# Editing a minibinder against a bacterial Ig-like domain

The target is a bacterial Ig-like domain-containing protein from Bacteroidota.

Target sequence: MKNLILFIISTTLLLSCTQTKQKEEEQLDKNEQVKDVIGKSVSLSVKPNVFKLSELPDTVTITMTNNTTDTITTGLHYYIEKLENKEWKEISPKDMLFHDLGWQLRPTDTKNFEKKLYKDQISYKVGKYRIVKYYLNSDYQKTKKDFHMYAEFEVE

Starting binder sequence: MEIELKVGDKTYRVVIEQKAPGRFVFKLNDLDNPLINTVYYIRSEEKELTPEIIERGLKKIVADVPNKDELIEKVRKRLQ

In silico complex, binder last:
Amino acid sequence: MKNLILFIISTTLLLSCTQTKQKEEEQLDKNEQVKDVIGKSVSLSVKPNVFKLSELPDTVTITMTNNTTDTITTGLHYYIEKLENKEWKEISPKDMLFHDLGWQLRPTDTKNFEKKLYKDQISYKVGKYRIVKYYLNSDYQKTKKDFHMYAEFEVE
Amino acid sequence: MEIELKVGDKTYRVVIEQKAPGRFVFKLNDLDNPLINTVYYIRSEEKELTPEIIERGLKKIVADVPNKDELIEKVRKRLQ
């Protein structure tokens, strides 16, 4: 049974009774996305995710989905990065103003956001981009830790 | 930093926070009208808060406050 902490159910719940169990293995996980190891993660996407440069819209719709078992909170803040020389570089305006609004997303909840691409301030080129948003787990008051999610899109 | 200030009949909560080197957050809450909440994000080459960044952030979050000059001055005094 290779499921780590929470989802040790990877083959166990099947009980279809095959003796060929995959050996449990390494217990060493990376610290990059804590929820990815033990369960589903929060997802962020943009649709469409491919644009022609000449037809790049002023705004895009991003979708956040809570596929975890925790209730999360998110807000309006976001920023935009471009992939340059194998590194993600922030290209969004240095100063950004938002209404300080928040939403709770229970397990399975989905929320759409319309986000500006700031075409009057960003000179878009052919390349790969992503919108970065945050979310907070229910224990935020204790940990003060936020998490970041990415919705990638391409301009061609 | 978080401070609570009275200006006229209104009570405001002002938050000034460094989230990381060169990343600052300014919030204004009207405690008598919870629908009026503003947050302003600044990314700067300056790694620490400066008087210029503080002034820029304060002016932005109070732009629609009727007695904004008095509110800013009270914040300045609390920062001294």
């Amino acid at each position: 049974m290779k499921n780590l902490i929470l989802f040790i159910i990877s083959t166990t719940l099947l009980l279809s009774c095959t003796q060929t169990k995959q050996k449990e293995e390494e217990q060493l996980d990376k610290n990059e996305q804590v929820k990815d190891v033990i369960g589903k993660s929060v997802s962020l996407s943009v649709k469409p995710n491919v644009f022609k440069l000449s037809e790049l819209p002023d705004t895009v719709t991003i979708t956040m989905t809570n596929n975890t078992t925790d209730t999360i909170t998110t807000g309006l803040h976001y920023y935009i990065e471009k992939l340059e020389n194998k590194e993600w570089k922030e290209i969004s305006p240095k100063d950004m103003l938002f209404h300080d609004l928040g939403w709770q997303l229970r397990p399975t909840d989905t929320k759409n956001f319309e986000k500006k691409l700031y075409k009057d301030q960003i000179s878009y080129k052919v390349g790969k981009y992503r919108i970065v948003k945050y979310y907070l787990n229910s224990d935020y008051q204790k940990t003060k830790k936020d998490f970041h999610m990415y919705a990638e899109f391409e301009v061609e | 930093m978080e401070i609570e200030l009275k200006v006229g009949d209104k009570t405001y909560r002002v938050v000034i926070e460094q989230k990381a080197p060169g990343r600052f957050v300014f919030k204004l809450n009207d405690l008598d009208n919870p629908l009026i909440n503003t947050v302003y994000y600044i990314r700067s080459e300056e790694k620490e808060l400066t008087p210029e960044i503080i002034e820029r952030g304060l002016k932005k979050i109070v732009a629609d406050v009727p007695n904004k000059d008095e509110l800013i001055e009270k914040v300045r005094k609390r920062l001294q």

All structures and outcomes here come from comparing computer predictions, not from measurements.

## Around target residues D95 to D100

Problem 1. Binder R23, E45 and R56 form salt bridges with target E90, K94 and D95, respectively. Binder Y40 lies against target D95, M96 and L97, hydrogen-bonding to D95. What do R23E, Y40H, E45Q and R56V do together?

Solution. Predicted affinity is far lower, and the parent sequence stays. The mutant cannot be placed reliably on the target. Lost charge pairing is a likely cause, though no single edit can be blamed.

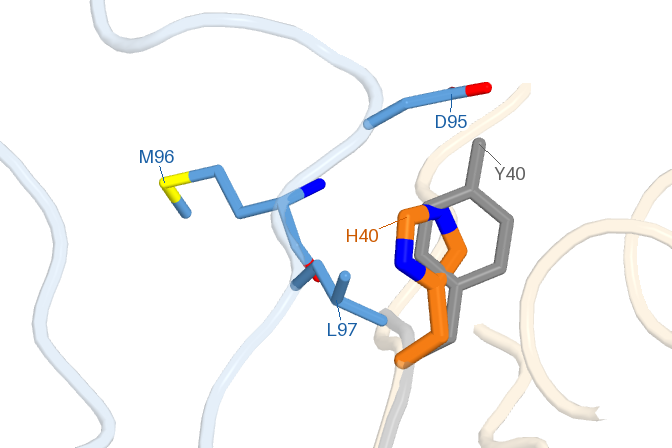
Y40H overlaid on the parent's pose, with the old side chain gray, the new one orange and target D95, M96 and L97 blue. The close-ups each come from a single predicted structure, whose polar contacts are dashed; some don't hold up in repeat predictions, and the text doesn't count them.

Problem 2. Binder T11 and F26 have no stable target contact, while T38 rests on target L97 and R56 pairs with target D95. How does a mutant with T11L, F26I, T38V and R56F fare?

Solution. It has lower predicted affinity and is dropped. The binder shifts, with V38 still on target L97 but F56 only grazing D95. The missing salt bridge may account for the loss.

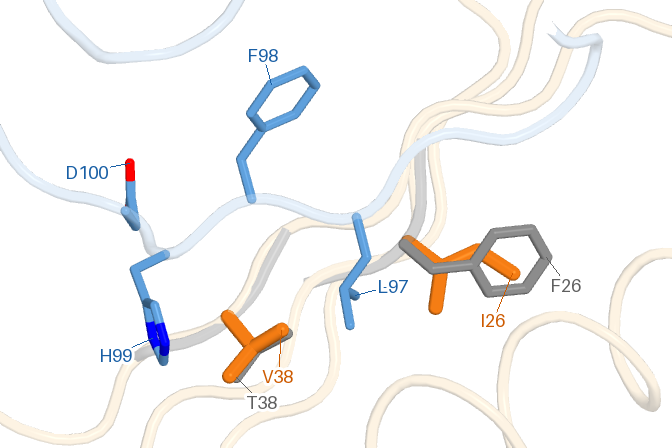
T38V and F26I in the mutant's pose, with target L97 to D100.

Problem 3. Binder N29 only brushes target D100. What follows from N29V alone?

Solution. Predicted affinity falls sharply, so the edit is rejected. No dependable pose emerges. Valine cannot hydrogen-bond to an aspartate through its side chain, which may matter in this arrangement, but so faint a contact hardly explains the size of the fall.

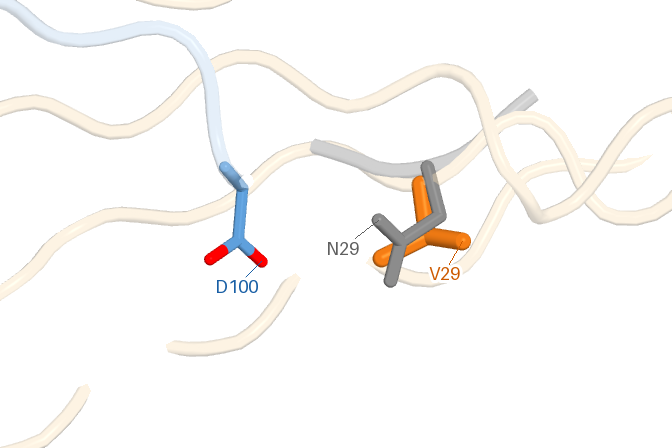
N29V overlaid on the parent's pose, beside target D100.

Problem 4. Binder P34, in strand 4, makes no lasting contact with the target. What does P34F do?

Solution. Predicted affinity is higher, and P34F enters the parent sequence. F34 has no lasting contact either, but binder N29 gains a hydrogen bond to target D100. The effect may be indirect, since replacing proline frees the backbone and restores its amide hydrogen.

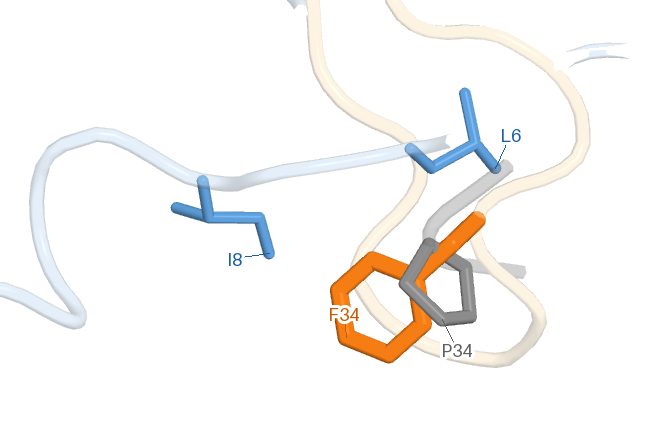
P34F in the mutant's pose, with target L6 and I8.

Problem 5. Neither R13 nor E17, in binder strand 2, consistently touches the target. What comes of R13H with E17K?

Solution. Predicted affinity is about the same, and the parent sequence is retained. The pose shifts, but neither new residue engages the target, which probably explains the indifference.

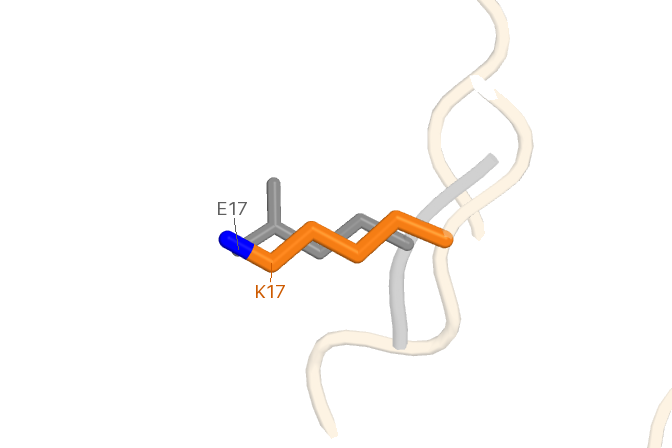
E17K, with no target residue near enough to draw.

Problem 6. Binder K27 now only skims target D100, and I61, in the binder's helix, has no regular target partner. How do K27R and I61V compare?

Solution. They give higher predicted affinity, and both are carried forward. In a shifted pose, R27 forms a salt bridge with target D100, while V61 remains unengaged. Arginine's reach and broad charged group plausibly help, although the edits are not tested separately.

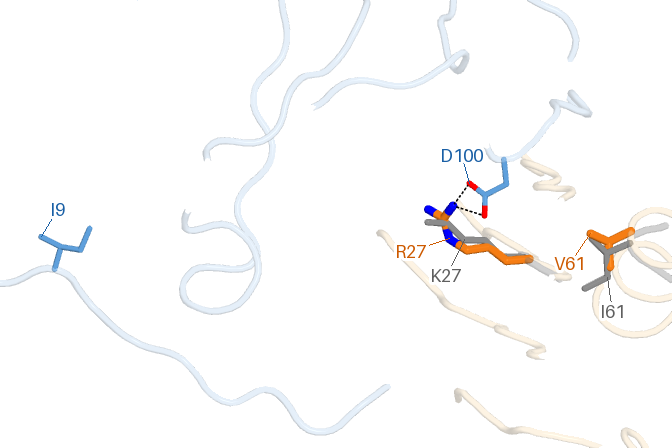
K27R and I61V, with target I9 and D100.

Problem 7. Binder N29 hydrogen-bonds to target D100, and R56 pairs with target D95. Binder T38 rests on target L97, which binder K60 grazes. What happens with N29F, T38S, R56A and K60R?

Solution. Predicted affinity is much lower, and none is kept. The binder docks differently: F29 meets target Y140 and Q141, S38 hydrogen-bonds to D100, R60 lies on L97, and A56 has no stable contact. The new contacts apparently fail to repay those lost.

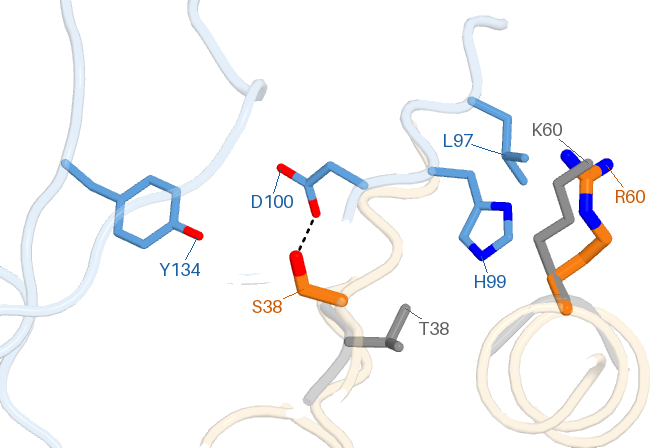
T38S and K60R in the mutant's pose, with target L97, H99, D100 and Y134.

Problem 8. Binder N37 shares a backbone hydrogen bond with target D100, and I42 lightly touches target K94 and D95. Binder R13 and V61 lack steady partners. What results from R13H, N37H, I42L and the reversion V61I?

Solution. Predicted affinity is higher, making this mutant the parent sequence. The pose shifts, and H13 lies against target Y140 and K144, hydrogen-bonding to Y140. H37 keeps the backbone bond, L42 grazes target K94, and I61 stays unengaged.

Binder E4 now pairs with target K144, and R27 leaves target D100 for Y134 and D146. Binder N29 loses its bond to D100, and T38 its packing on L97. The newly engaged patch probably outweighs these losses, but R13H, earlier neutral alongside E17K, cannot take sole credit.

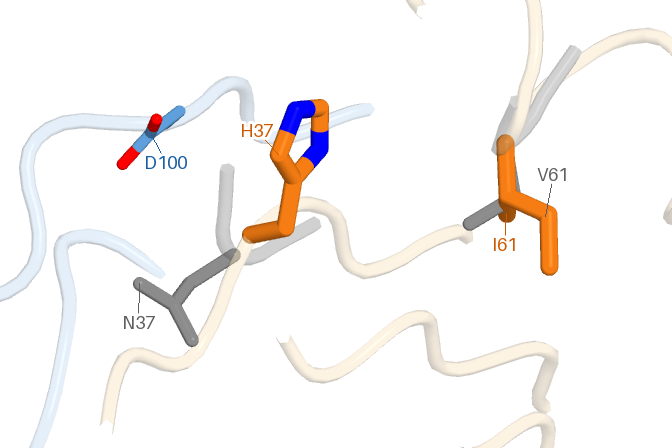
N37H and V61I in the mutant's pose, with target D100.

## The paired strands and their flanks

Problem 9. Binder K19 grazes target Y79, L31 lies on target Y140 and Q141, and L35 on target G102. Binder R43 hydrogen-bonds to the target backbone at E90, S92 and K94. What do K19M, L31H, L35Y and R43M do?

Solution. The mutant has far lower predicted affinity and is discarded. Its placement is too uncertain to assign contacts. Methionine lacks arginine's side-chain hydrogen-bond donors, one possible cause among several.

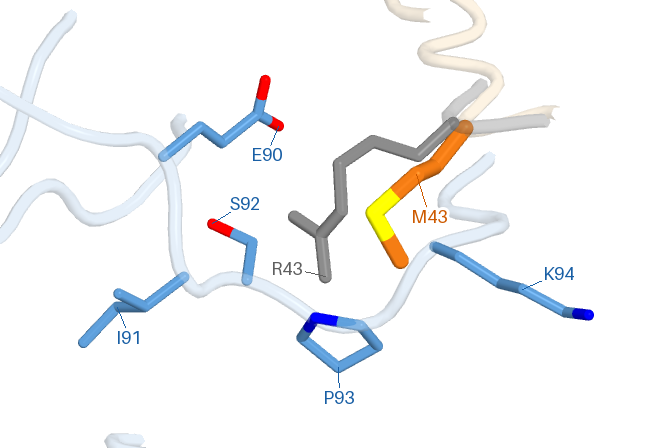
R43M overlaid on the parent's pose, with target E90 to K94.

Problem 10. Binder R56 forms a salt bridge with target D95, and D64, in a binder loop, hydrogen-bonds to target H99. What is the effect of R56A with D64P?

Solution. Predicted affinity drops steeply, leaving the parent sequence in place. No trustworthy pose is found. Both edits remove polar partners of the target strand, and proline may also distort the loop.

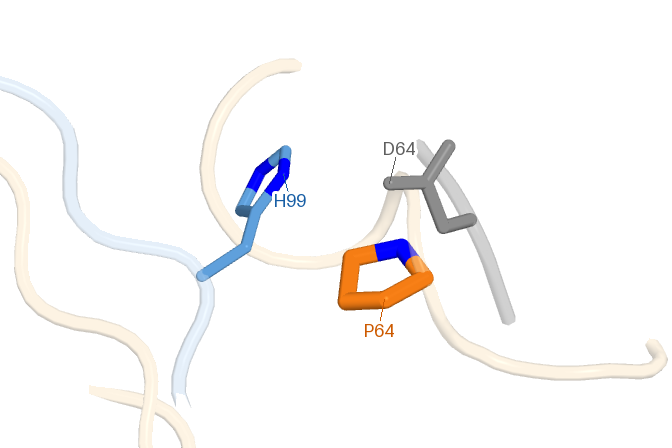
D64P beside target H99.

Problem 11. Binder Y41 nestles against target Y79, M96 and F98, and its backbone bonds to that of M96. How does Y41K fare?

Solution. Predicted affinity is far lower, so tyrosine stays. K41 keeps the backbone bond, touches target Y79 and M96, and adds a salt bridge with E90, but loses F98. Binder F34 also loses a hydrogen bond to target Q104, and Y40 its packing on M96. This largely aromatic surface seems to favor a ring over an extra charge pair.

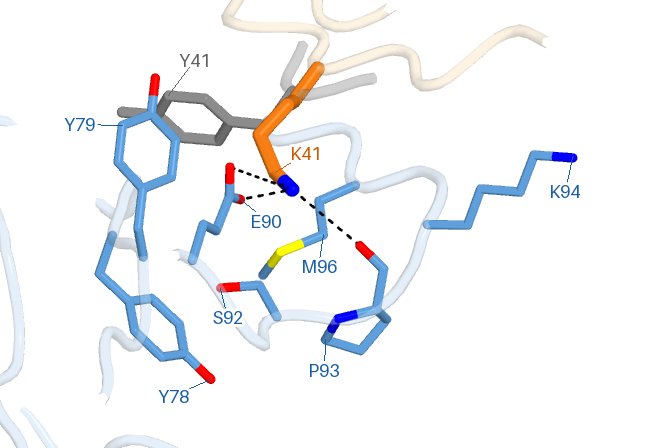
Y41K with nearby target residues, including Y79, E90 and M96.

## Near target G102 and Y140

Problem 12. Binder N29 now hydrogen-bonds to target Y140, while L35 sits on target G102. What do N29V and L35R bring?

Solution. Predicted affinity is higher, and both join the parent sequence. V29 fits against target L136 and Y140, while R35 stays on G102 and hydrogen-bonds to its backbone. Binder R23 gains a salt bridge with target E81, and R43 packs against target E90.

N29V alone is damaging in the starting design. Here position 29 faces a more hydrophobic surface, which may suit valine, though L35R could be supplying the gain.

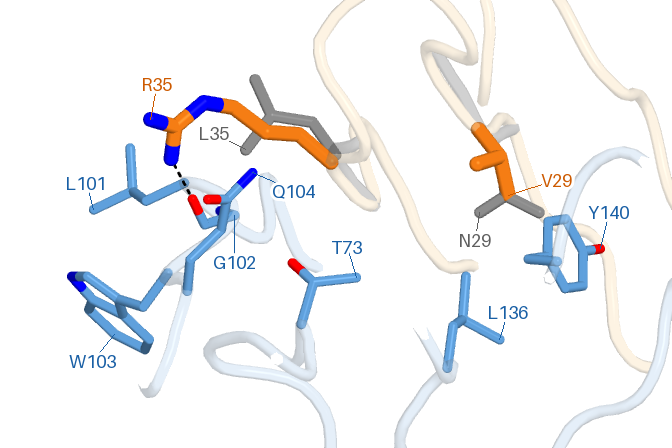
L35R and N29V with target residues including G102, L136 and Y140.

Problem 13. Binder F34 now contacts target T71 to T73, Q104 and L136 to S138, and R56 pairs with target D95. What changes with F34L and R56K?

Solution. Predicted affinity is essentially unchanged, and neither edit is adopted. K56 preserves the salt bridge. L34 touches target S138 and Y140, and its backbone still bonds to T73. Binder N33 loses its bond to target Q104, and R43 its salt bridge with E90. Positive charge may suffice at 56, but the contacts do not explain why the losses cost so little.

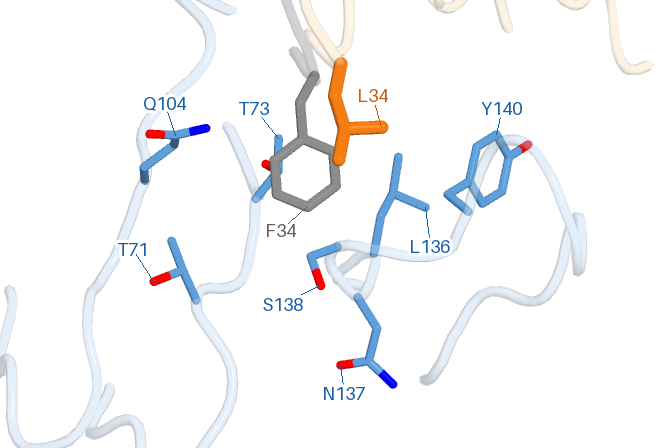
F34L with target residues including T73, Q104, S138 and Y140.

## From target E90 across to D146

Problem 14. Binder R43 forms a salt bridge with target E90 and hydrogen-bonds to the backbone of S92 and K94. What does R43N do?

Solution. It lowers predicted affinity and is set aside. N43 holds on to target K94 but loses E90 and S92, presumably because it is short and neutral. Binder K19 picks up a salt bridge with E90, apparently without making up the difference.

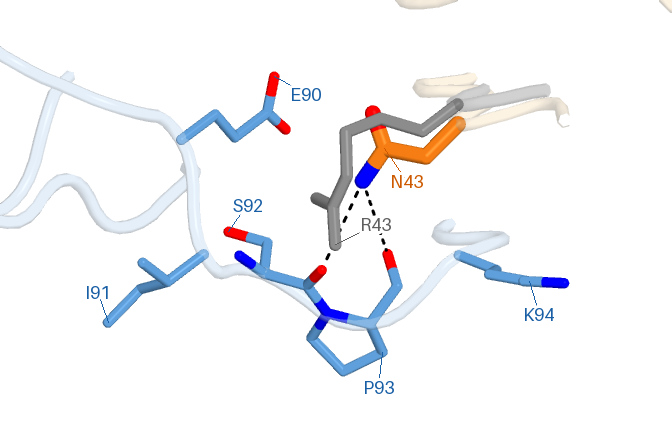
R43N beside target E90 to K94.

Problem 15. Binder R27 lies on target Y134 and pairs with D146, while L42 skims target K94 and D95. How do R27N and L42A perform?

Solution. Lower predicted affinity rules the pair out. N27 hydrogen-bonds to target Y134 but loses D146, and A42 remains marginal. Binder R43 loses its salt bridge, and K60 and D64 their contacts with target L97 and H99. Giving up arginine's charge and length at 27 is a plausible cause.

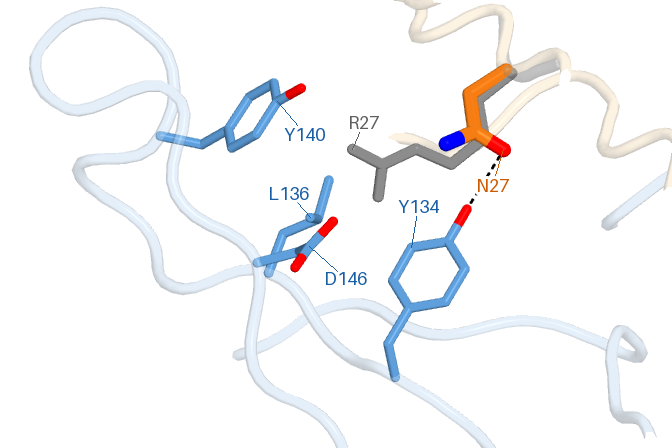
R27N with target Y134, L136, Y140 and D146.

Problem 16. Binder V29 fits against target L136 and Y140, and L42 brushes target K94 and D95. What follows from V29M and L42F?

Solution. Predicted affinity is lower, and the parent sequence stands. M29 keeps valine's partners, F42 presses on target D95, and binder R27 gains a hydrogen bond to Y140. However, binder R23 loses target E81, F34 loses T71, and R43 no longer packs against E90. The added bulk may disturb the fit elsewhere.

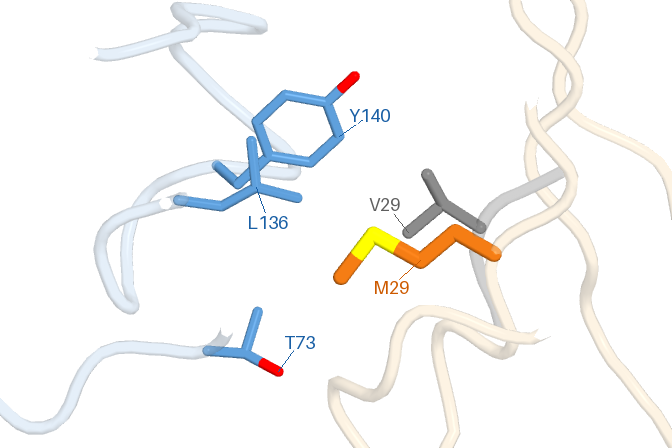
V29M with target T73, L136 and Y140.

## The whole interface

The best design is the mutant from Problem 12, with far higher predicted affinity than the start and a confidently modelled interface. It carries R13H, K27R, N29V, P34F, L35R, N37H and I42L.

Final binder sequence: MEIELKVGDKTYHVVIEQKAPGRFVFRLVDLDNFRIHTVYYLRSEEKELTPEIIERGLKKIVADVPNKDELIEKVRKRLQ

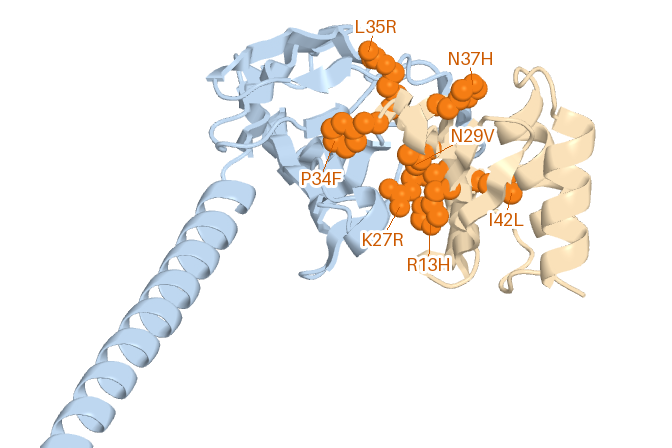
The final complex, with the target pale blue, the binder pale orange and side chains that differ from the start as orange spheres.

The predictions favor a binder strand whose backbone at positions 37, 39, 41 and 43 pairs with target D100, F98, M96 and K94. Along it, they favor an aromatic ring at 41 and arginine at 43, reaching target E90 and S92. Binder I36 and Y40 add packing, and position 34 appears to accept either phenylalanine or leucine.

Around this strand, positive side chains at binder 23, 27 and 56 suit the target's acids: E81 and E90, D146, and D95, respectively. Near target Y140 and K144, the favored design uses binder E4, H13, L31 and a compact hydrophobic residue at 29, provided that position faces target L136 and Y140.

The predictions argue against stripping those positive charges, trading the ring at 41 for lysine, or enlarging 29 and 42 together. Many of these preferences rest on combined edits, so those at 41 and 43 have the most direct support.